Researcher: The target is a bacterial pentapeptide repeat-containing protein: MSQLKRNEILEKIKAGQSFQGVDLTGADLSYEVLKGADLAGADLTEAHLQNSNLEGANFAGANITRAFMFGCNLMNANMDGVRGEDTNLQDSNLENASIKGASLQHAALLGSSLDRANLSGSSLVRCRLKRASLRGAKLDNANLEDAHLVRSDLTNASLKNANLKGATLNNAITDGADFEGALGLS

The starting design is a 69-residue minibinder: SPDEEIEETDNEIDKAFKEFKKVLKKVKHPKKDKKALKQLFKIAKKLQKLGNKIDKLKEEKKKKKKKKK

A model of the two together, with the target as the first chain:
């Protein structure tokens, strides 16, 4: 668990201080306005970020494994290269987020919006995207093996060369989606 | 049947998620709304367990299919 207190973390964020390699494990940053916060490379394992406004925040290369990030505003966030196994992102707004090369195995994204997000090259193995909106999202080369996409909206999404083996797409909307080279479509 | 169990579990997920969203909207003041916050995490844990159940049922279905060949 992080030795830094909530107020110390908030002050450092305001000051634009780097958190690269800093232990923020278990930190409570929930219900905060943290727009544009620079959390790149931080260890946010099991951190509480729920209901925070993280619009435009930088999580590049951060460890968000098992973090509680449900109900967040993450519009325009940079989440490239995050380690996010079992991260809870349910009912979060990830519109226009950059999520390239991320590790999001088993992540909970139930009911989230990922419209126009870039998830290219990400591992989304067994992720839970039921009722998620992915309109215009880029999922090229993503690994969606065994992902749960029931009732998701993939309108105009790009899934070129995505791995969809074992993925569940029952009642998903796929109008205009590009599956060129995708694996696992019957 | 396995497909019926998957569908039933999926319906349970829908019900729990609807409740999750209701409670999520209630928690405006975490210090004042401690009971609702506790309920919120309980529902989140339930949703995780239900998702794990879906994964387990799909894996059992795969093993059954392999043995048939």
């Amino acid at each position: 668990m992080s030795q830094l207190k909530r107020n110390e973390i908030l002050e450092k964020i305001k000051a634009g201080q780097s958190f690269q390699g800093v232990d923020l494990t278990g930190a409570d940053l929930s219900y905060e306005v943290l727009k544009g916060a620079d959390l790149a490379g931080a260890d946010l394992t099991e951190a509480h970020l729920q209901n925070s406004n993280l619009e435009g925040a930088n999580f590049a290369g951060a460890n968000i494994t098992r973090a509680f990030m449900f109900g967040c505003n993450l519009m325009n966030a940079n989440m490239d290269g995050v380690r996010g196994e079992d991260t809870n992102l349910q009912d979060s707004n990830l519109e226009n987020a950059s999520i390239k090369g991320a590790s999001l195995q088993h992540a909970a994204l139930l009911g989230s919006s990922l419209d126009r997000a870039n998830l290219s090259g990400s591992s989304l193995v067994r992720c839970r995207l039921k009722r998620a909106s992915l309109r215009g999202a880029k999922l090229d080369n993503a690994n969606l093996e065994d992902a749960h996409l029931v009732r998701s909206d993939l309108t105009n999404a790009s899934l070129k060369n995505a791995n969809l083996k074992g993925a569940t797409l029952n009642n998903a909307i796929t109008d205009g989606a590009d599956f060129e080279g995708a694996l696992g479509l019957s | 049947s396995p497909d019926e169990e998957i569908e039933e579990t999926d319906n349970e997920i829908d019900k729990a998620f609807k409740e999750f969203k209701k409670v999520l909207k209630k928690v405006k003041h975490p210090k004042k709304d401690k009971k609702a916050l506790k309920q919120l995490f309980k529902i989140a844990k339930k949703l995780q367990k239900l998702g794990n159940k879906i994964d387990k049922l799909k894996e059992e279905k795969k093993k059954k299919k392999k043995k048939k060949k």

How does it sit?

Modeller: Two helices lie across the target's loops. The binder's hydrophobic side chains cover target Tyr31, Phe68, Phe70 and Leu110, while its acidic ones meet target Arg126, Arg128, Lys130, Arg131 and Arg151. All structures here are predicted, and every binding outcome is computed from them, not measured. Each mutant is compared with the baseline, the best design so far.

Researcher: Is binding diminished in the mutant with D10F, F41L, Q48L and E59K?

Modeller: Yes, it is predicted to fall sharply, and no reliable pose emerges. The swaps remove salt bridges from binder Asp10 to target Lys130 and Arg151, and from binder Glu59 to target Arg126. They also take an aromatic ring away from target Phe68 and Phe70. Any of these could matter.

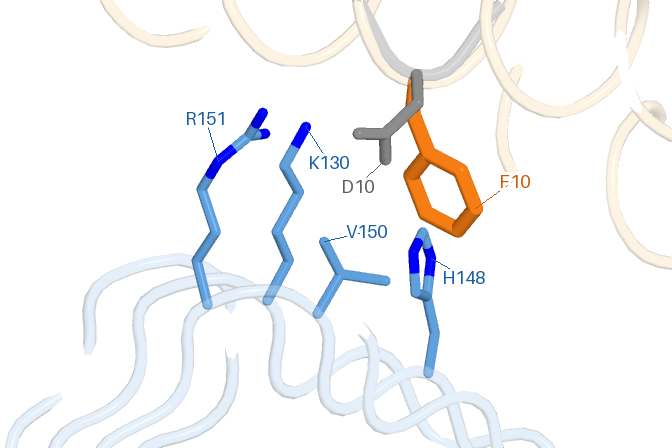
D10F overlaid on the earlier pose near target Lys130, His148 and Arg151, with the old side chain gray, the new orange and target residues blue. Throughout, dashed lines are the polar contacts of just the one model drawn; a bond that most other predictions lack is treated as absent in the text.

Researcher: Do K58F and E59D hurt or help?

Modeller: They hurt, in the prediction. Binder Lys58 hydrogen-bonds to target Thr168 and the backbone of Asp146 and Gly166; phenylalanine, with no side-chain donor, merely rests against Thr168. Binder Asp59 keeps the bridge to target Arg126 but sits near the like-charged Asp146.

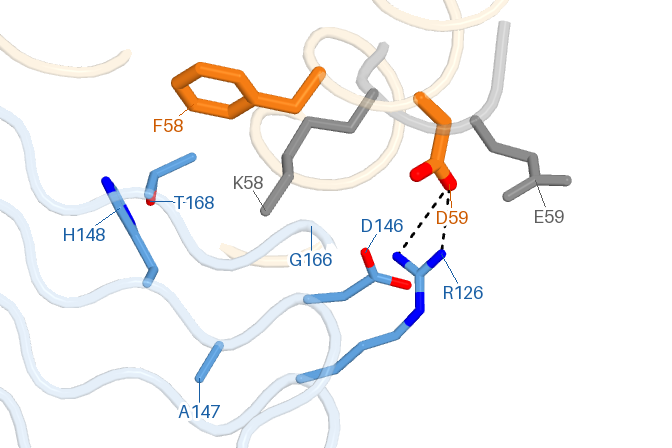
K58F and E59D near target Arg126, Asp146, Gly166 and Thr168.

Researcher: With D14N and K58R, is the binder stronger or weaker?

Modeller: Much weaker, as modelled. Binder Asp14 bridges target Lys130, Arg131 and Arg151, whereas neutral asparagine only hydrogen-bonds to Lys130. Binder Arg58 still reaches target Thr168 but loses the backbone bonds. Charge at 14 and lysine's fit at 58 may both count.

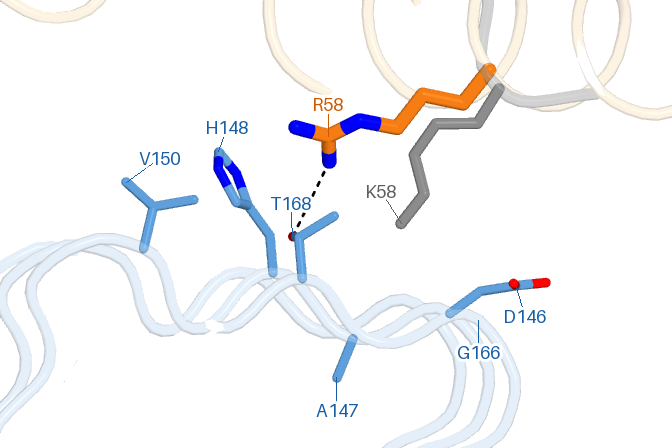
K58R near target Asp146, Gly166 and Thr168.

Researcher: Should I expect Q48N and K62R to boost binding?

Modeller: Yes, a boost is predicted. Binder Gln48 only grazes target Arg128, while the shorter asparagine hydrogen-bonds to it. Binder Arg62 keeps the bridge to target Asp146, though binder Glu59 loses Arg126. The new bond may explain the gain, but neither swap is tested alone. Both enter the baseline.

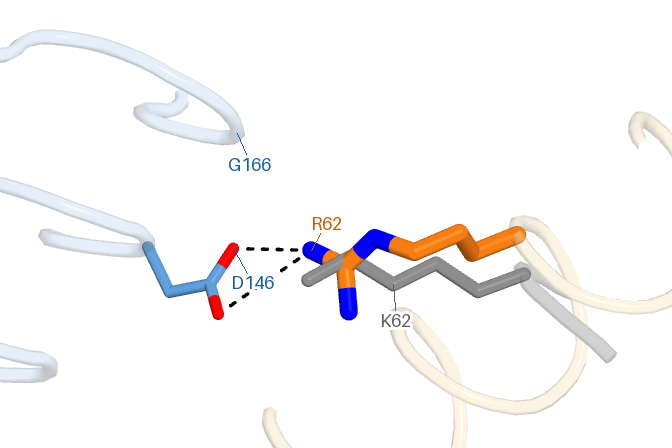
K62R near target Asp146 and Gly166.

Researcher: Is the effect of D14V, K21Q, F41L and L47V positive, negative or null?

Modeller: Strongly negative in the computation, with no trustworthy pose. The binder gives up Asp14's charge and shrinks the side chains lying against target Phe70 and Leu110. Both mutants containing F41L lack a reliable pose, which is suggestive, but each carries other swaps.

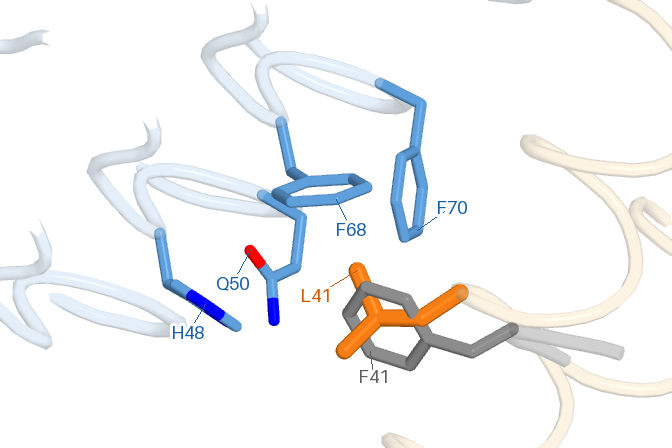
F41L near target His48, Gln50, Phe68 and Phe70.

Researcher: Do L40A and G51F diminish binding?

Modeller: No, predicted binding is enhanced. Binder Gly51 scarcely reaches the target, but phenylalanine nestles among target Leu110, Arg128, Lys130 and His148. A ring suits the long hydrocarbon stems of those basic residues, and filling this space plausibly outweighs binder Leu40's lost contact with target Phe70. Both swaps carry forward.

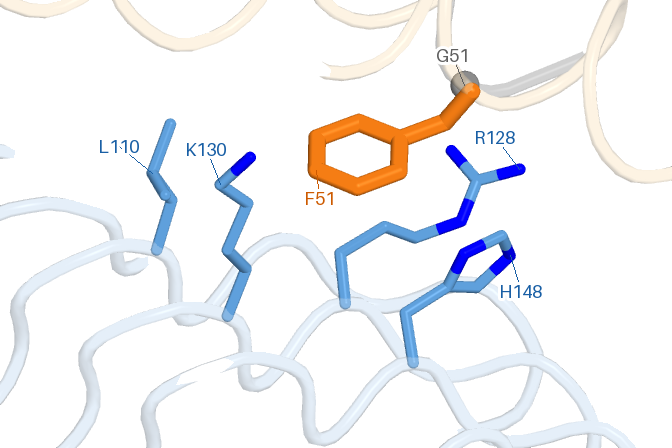
G51F near target Leu110, Arg128, Lys130 and His148.

Researcher: Do F20L, L24I, P30G and R62K hurt or help?

Modeller: They are expected to hurt. Binder Leu20 keeps target Gln90 but loses Phe70, and binder Gly30 only brushes target Tyr31, where proline rested. Binder Ile24 still touches Phe70, and Lys62 still bridges target Asp146, so thinner packing at 20 and 30 is a reasonable suspect.

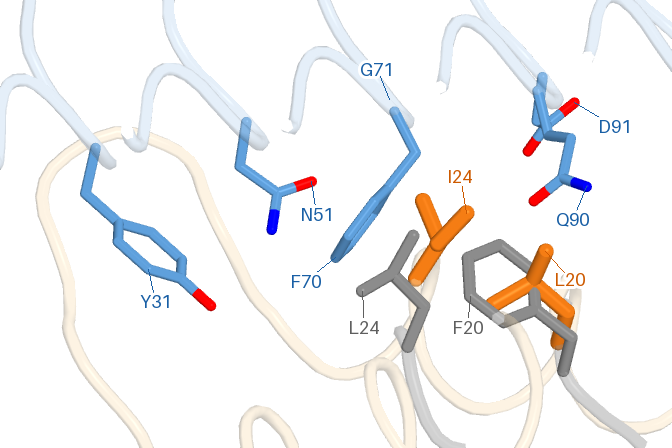
L24I and F20L near target Asn51, Phe70, Gln90 and Asp91.

Researcher: Do F20E and L37P make a stronger binder or a weaker one?

Modeller: A far weaker one, by prediction. Binder Glu20 hydrogen-bonds to target Gln90 but gives up the aromatic packing on Phe70. Binder Pro37 gains contact with target Tyr31, yet proline lacks a backbone hydrogen-bond donor and may strain the second helix.

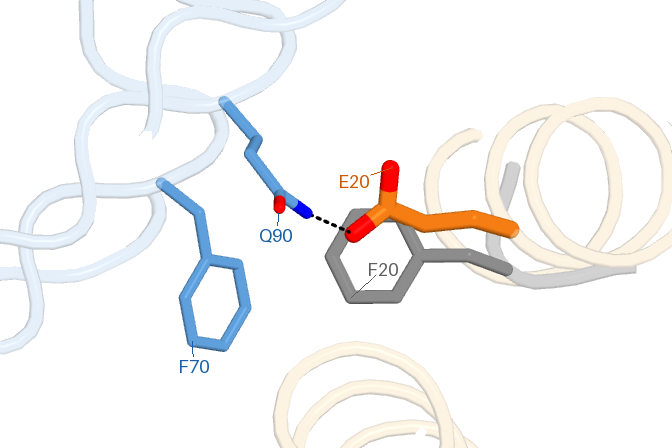
F20E near target Phe70 and Gln90.

Researcher: Should I expect a boost from N48E and F51M?

Modeller: No, expect a steep decline. Binder Glu48 loses the hydrogen bond to target Arg128 and lands near Asp86, where like charges should repel. Binder Met51 keeps target Leu110 and Arg128 but not Lys130 or His148, and binder Ile54 and Asp55 also lose His148.

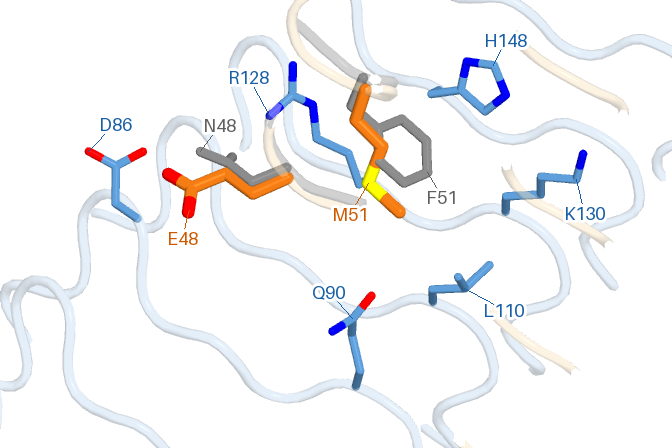
F51M and N48E near target Asp86, Leu110, Arg128 and His148.

Researcher: What is the effect of L24N, A44V, E59D and K67A?

Modeller: Positive, as computed. Binder Asn24 stays against target Phe70 and turns simple contact with target Asn51 into a hydrogen bond. Binder Val44 reaches Phe70, which alanine does not. Binder Asp59 restores the bridge to target Arg126, although Asp55 loses its bridge to Arg128. Position 67 makes no lasting contact either way. The credit cannot be divided, and all four join the baseline.

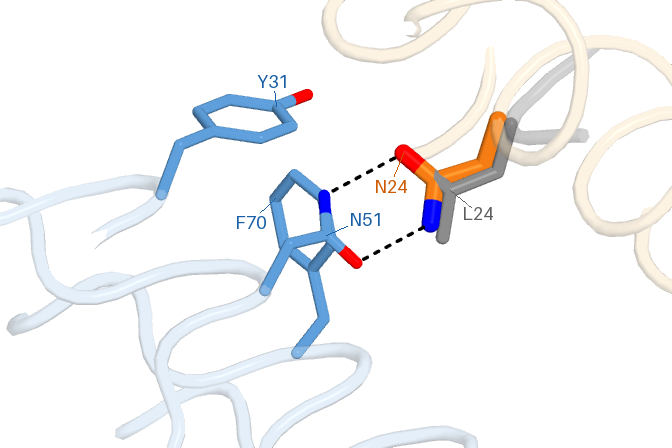
L24N near target Tyr31, Asn51 and Phe70.

Researcher: Is binding diminished with F17M and F51Y?

Modeller: No, it is predicted to be about the same, so the baseline stays. Binder Met17 keeps target Leu110 and trades Asp91 and Gly111 for Lys130 and Arg131. Binder Tyr51 retains target Leu110, Arg128 and His148. Bulky, largely nonpolar replacements seem tolerated here.

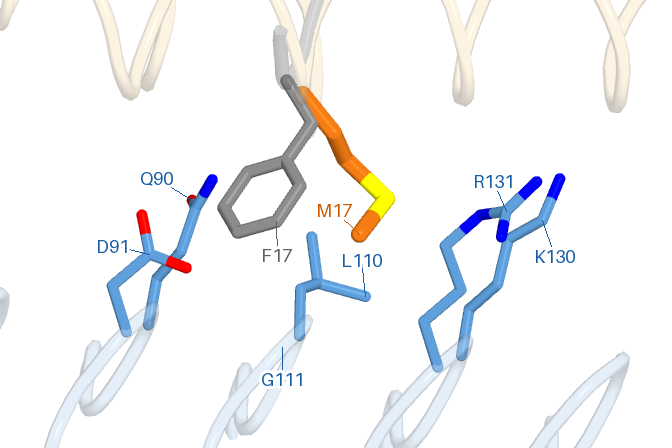
F17M near target Asp91, Leu110, Lys130 and Arg131.

Researcher: Do V27I and K42E hurt or help?

Modeller: Neither, in the model, and they are not kept. In the binder's loop, isoleucine leans on target Tyr31 just as valine does. Binder position 42 has no persistent target contact, which may be why reversing its charge passes unnoticed.

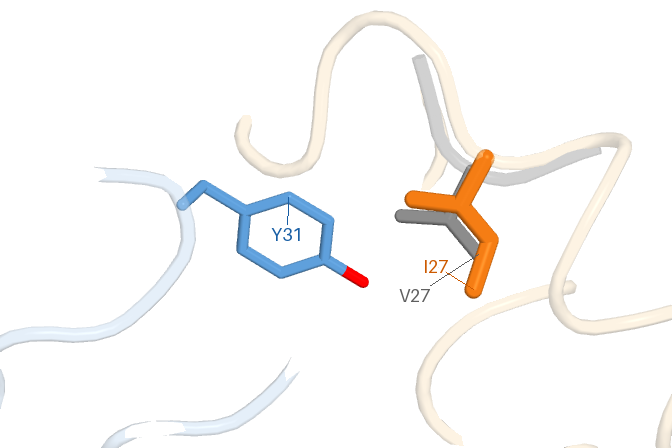
V27I beside target Tyr31.

Researcher: Which describes the F41K and D55Q mutant, stronger or weaker?

Modeller: Weaker, computationally. Binder Phe41 lies against target His48, Gln50, Phe68 and Phe70; lysine offers only a hydrogen bond to His48, probably a poor exchange on an aromatic patch. Binder Gln55 also loses aspartate's hydrogen bond to target His148.

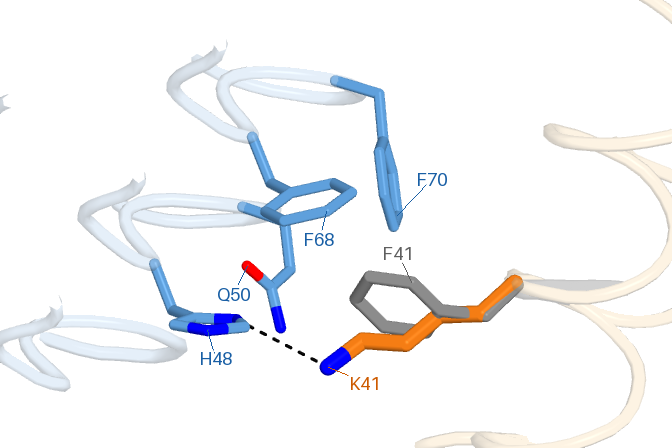
F41K near target His48, Gln50, Phe68 and Phe70.

Researcher: Should F20Y and K21Q boost binding?

Modeller: No, expect essentially no change, and the baseline stands. Binder Tyr20 keeps target Phe70 and Gln90 and adds Asp91, to which binder Gln21 hydrogen-bonds. Tyrosine holds on to Phe70 where leucine and glutamate do not, suggesting that the ring is what matters.

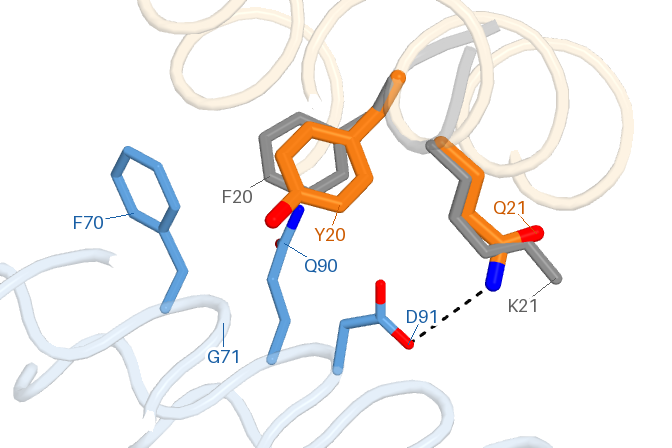
F20Y and K21Q near target Phe70, Gln90 and Asp91.

Researcher: Are V44H and R62P positive, negative or null for affinity?

Modeller: Negative, the prediction says. Binder His44 leaves target Phe70 for Phe68 and Asn88, hydrogen-bonding to the latter. Binder Pro62 forfeits the bridge to target Asp146 and may disturb the helix. Binder Ile13 and Phe51 also slip off target Leu110.

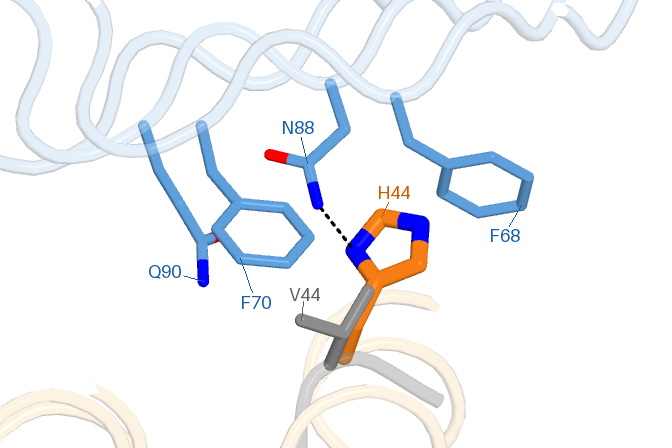
V44H near target Phe68, Phe70 and Asn88.

Researcher: Do I13E and R62N diminish binding?

Modeller: Yes, modelled binding drops. Binder Glu13 gains bridges to target Arg128 and Lys130, but binder Asn62 loses target Asp146, and binder Leu47 and Phe51 lose target Leu110. The added salt bridges apparently fail to cover those losses.

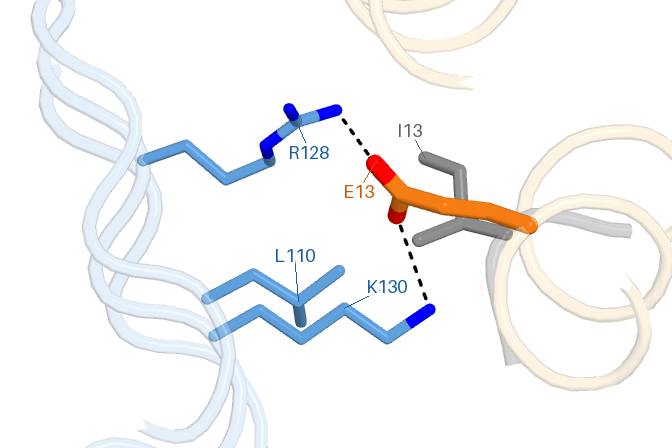
I13E near target Leu110, Arg128 and Lys130.

Researcher: Do D10L, F17L, D55E and D59N hurt or help?

Modeller: They are predicted to hurt. Binder Leu10 still touches target Lys130 but cannot pair with its charge, and binder Asn59 loses target Arg126. Binder Leu17 keeps only target Leu110, while binder Glu55 holds His148 but leaves Arg126. Lost charge pairing and reduced packing may both contribute.

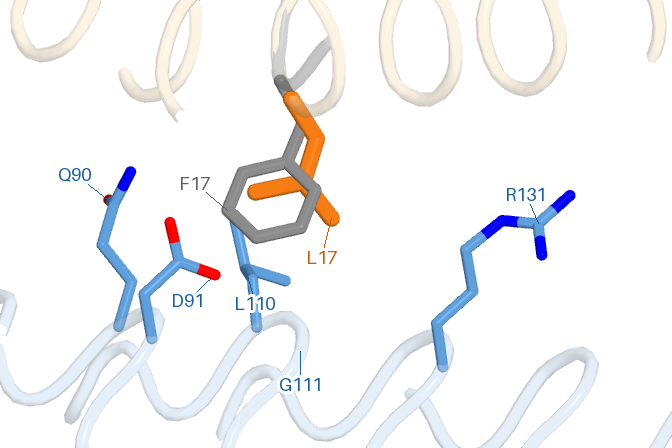
F17L near target Asp91, Leu110 and Gly111.

Researcher: Which design is best overall, and what does this target want?

Modeller: The best carries L24N, L40A, A44V, Q48N, G51F, E59D, K62R and K67A. It is predicted to bind far better than the start, with a confidently modelled interface: SPDEEIEETDNEIDKAFKEFKKVNKKVKHPKKDKKALKQAFKIVKKLNKLFNKIDKLKDEKRKKKKAKK

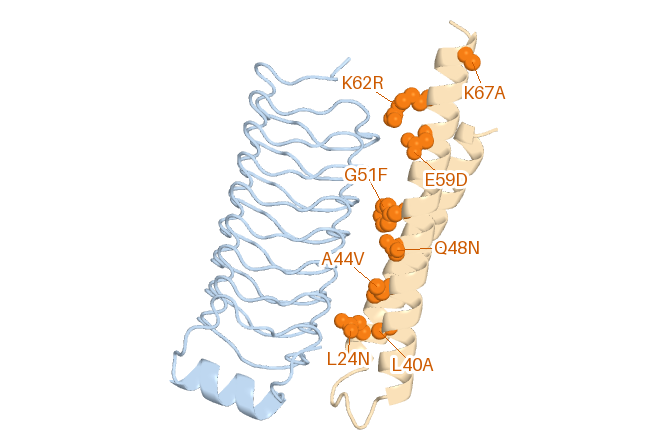
The whole final complex, with the target pale blue, the binder pale orange and side chains that differ from the start as orange spheres.

Modeller: The predictions favor covering the target's hydrophobic patches and matching the charges around them, though swaps come in groups, so each position's role is inferred. Around target Phe70, they favor aromatic rings at binder positions 20 and 41, valine at 44, and asparagine at 24 to bond with target Asn51. Around target Leu110, they favor an aromatic at 51, phenylalanine or methionine at 17, and aliphatic side chains at 13 and 47. Target Tyr31 suits binder Pro30 with valine or isoleucine at 27.

Among polar contacts, they favor binder aspartates at 10 and 14 facing target Lys130 and Arg131, and at 55 and 59 near His148 and Arg126. Binder Asn48 suits target Arg128, Lys58 suits Gly166 and Thr168, and a positive charge at 62 suits Asp146.

They disfavor shrinking or charging the rings at 20 and 41, neutralizing the paired charges, placing an acid at 48 beside target Asp86, and putting proline into the second helix.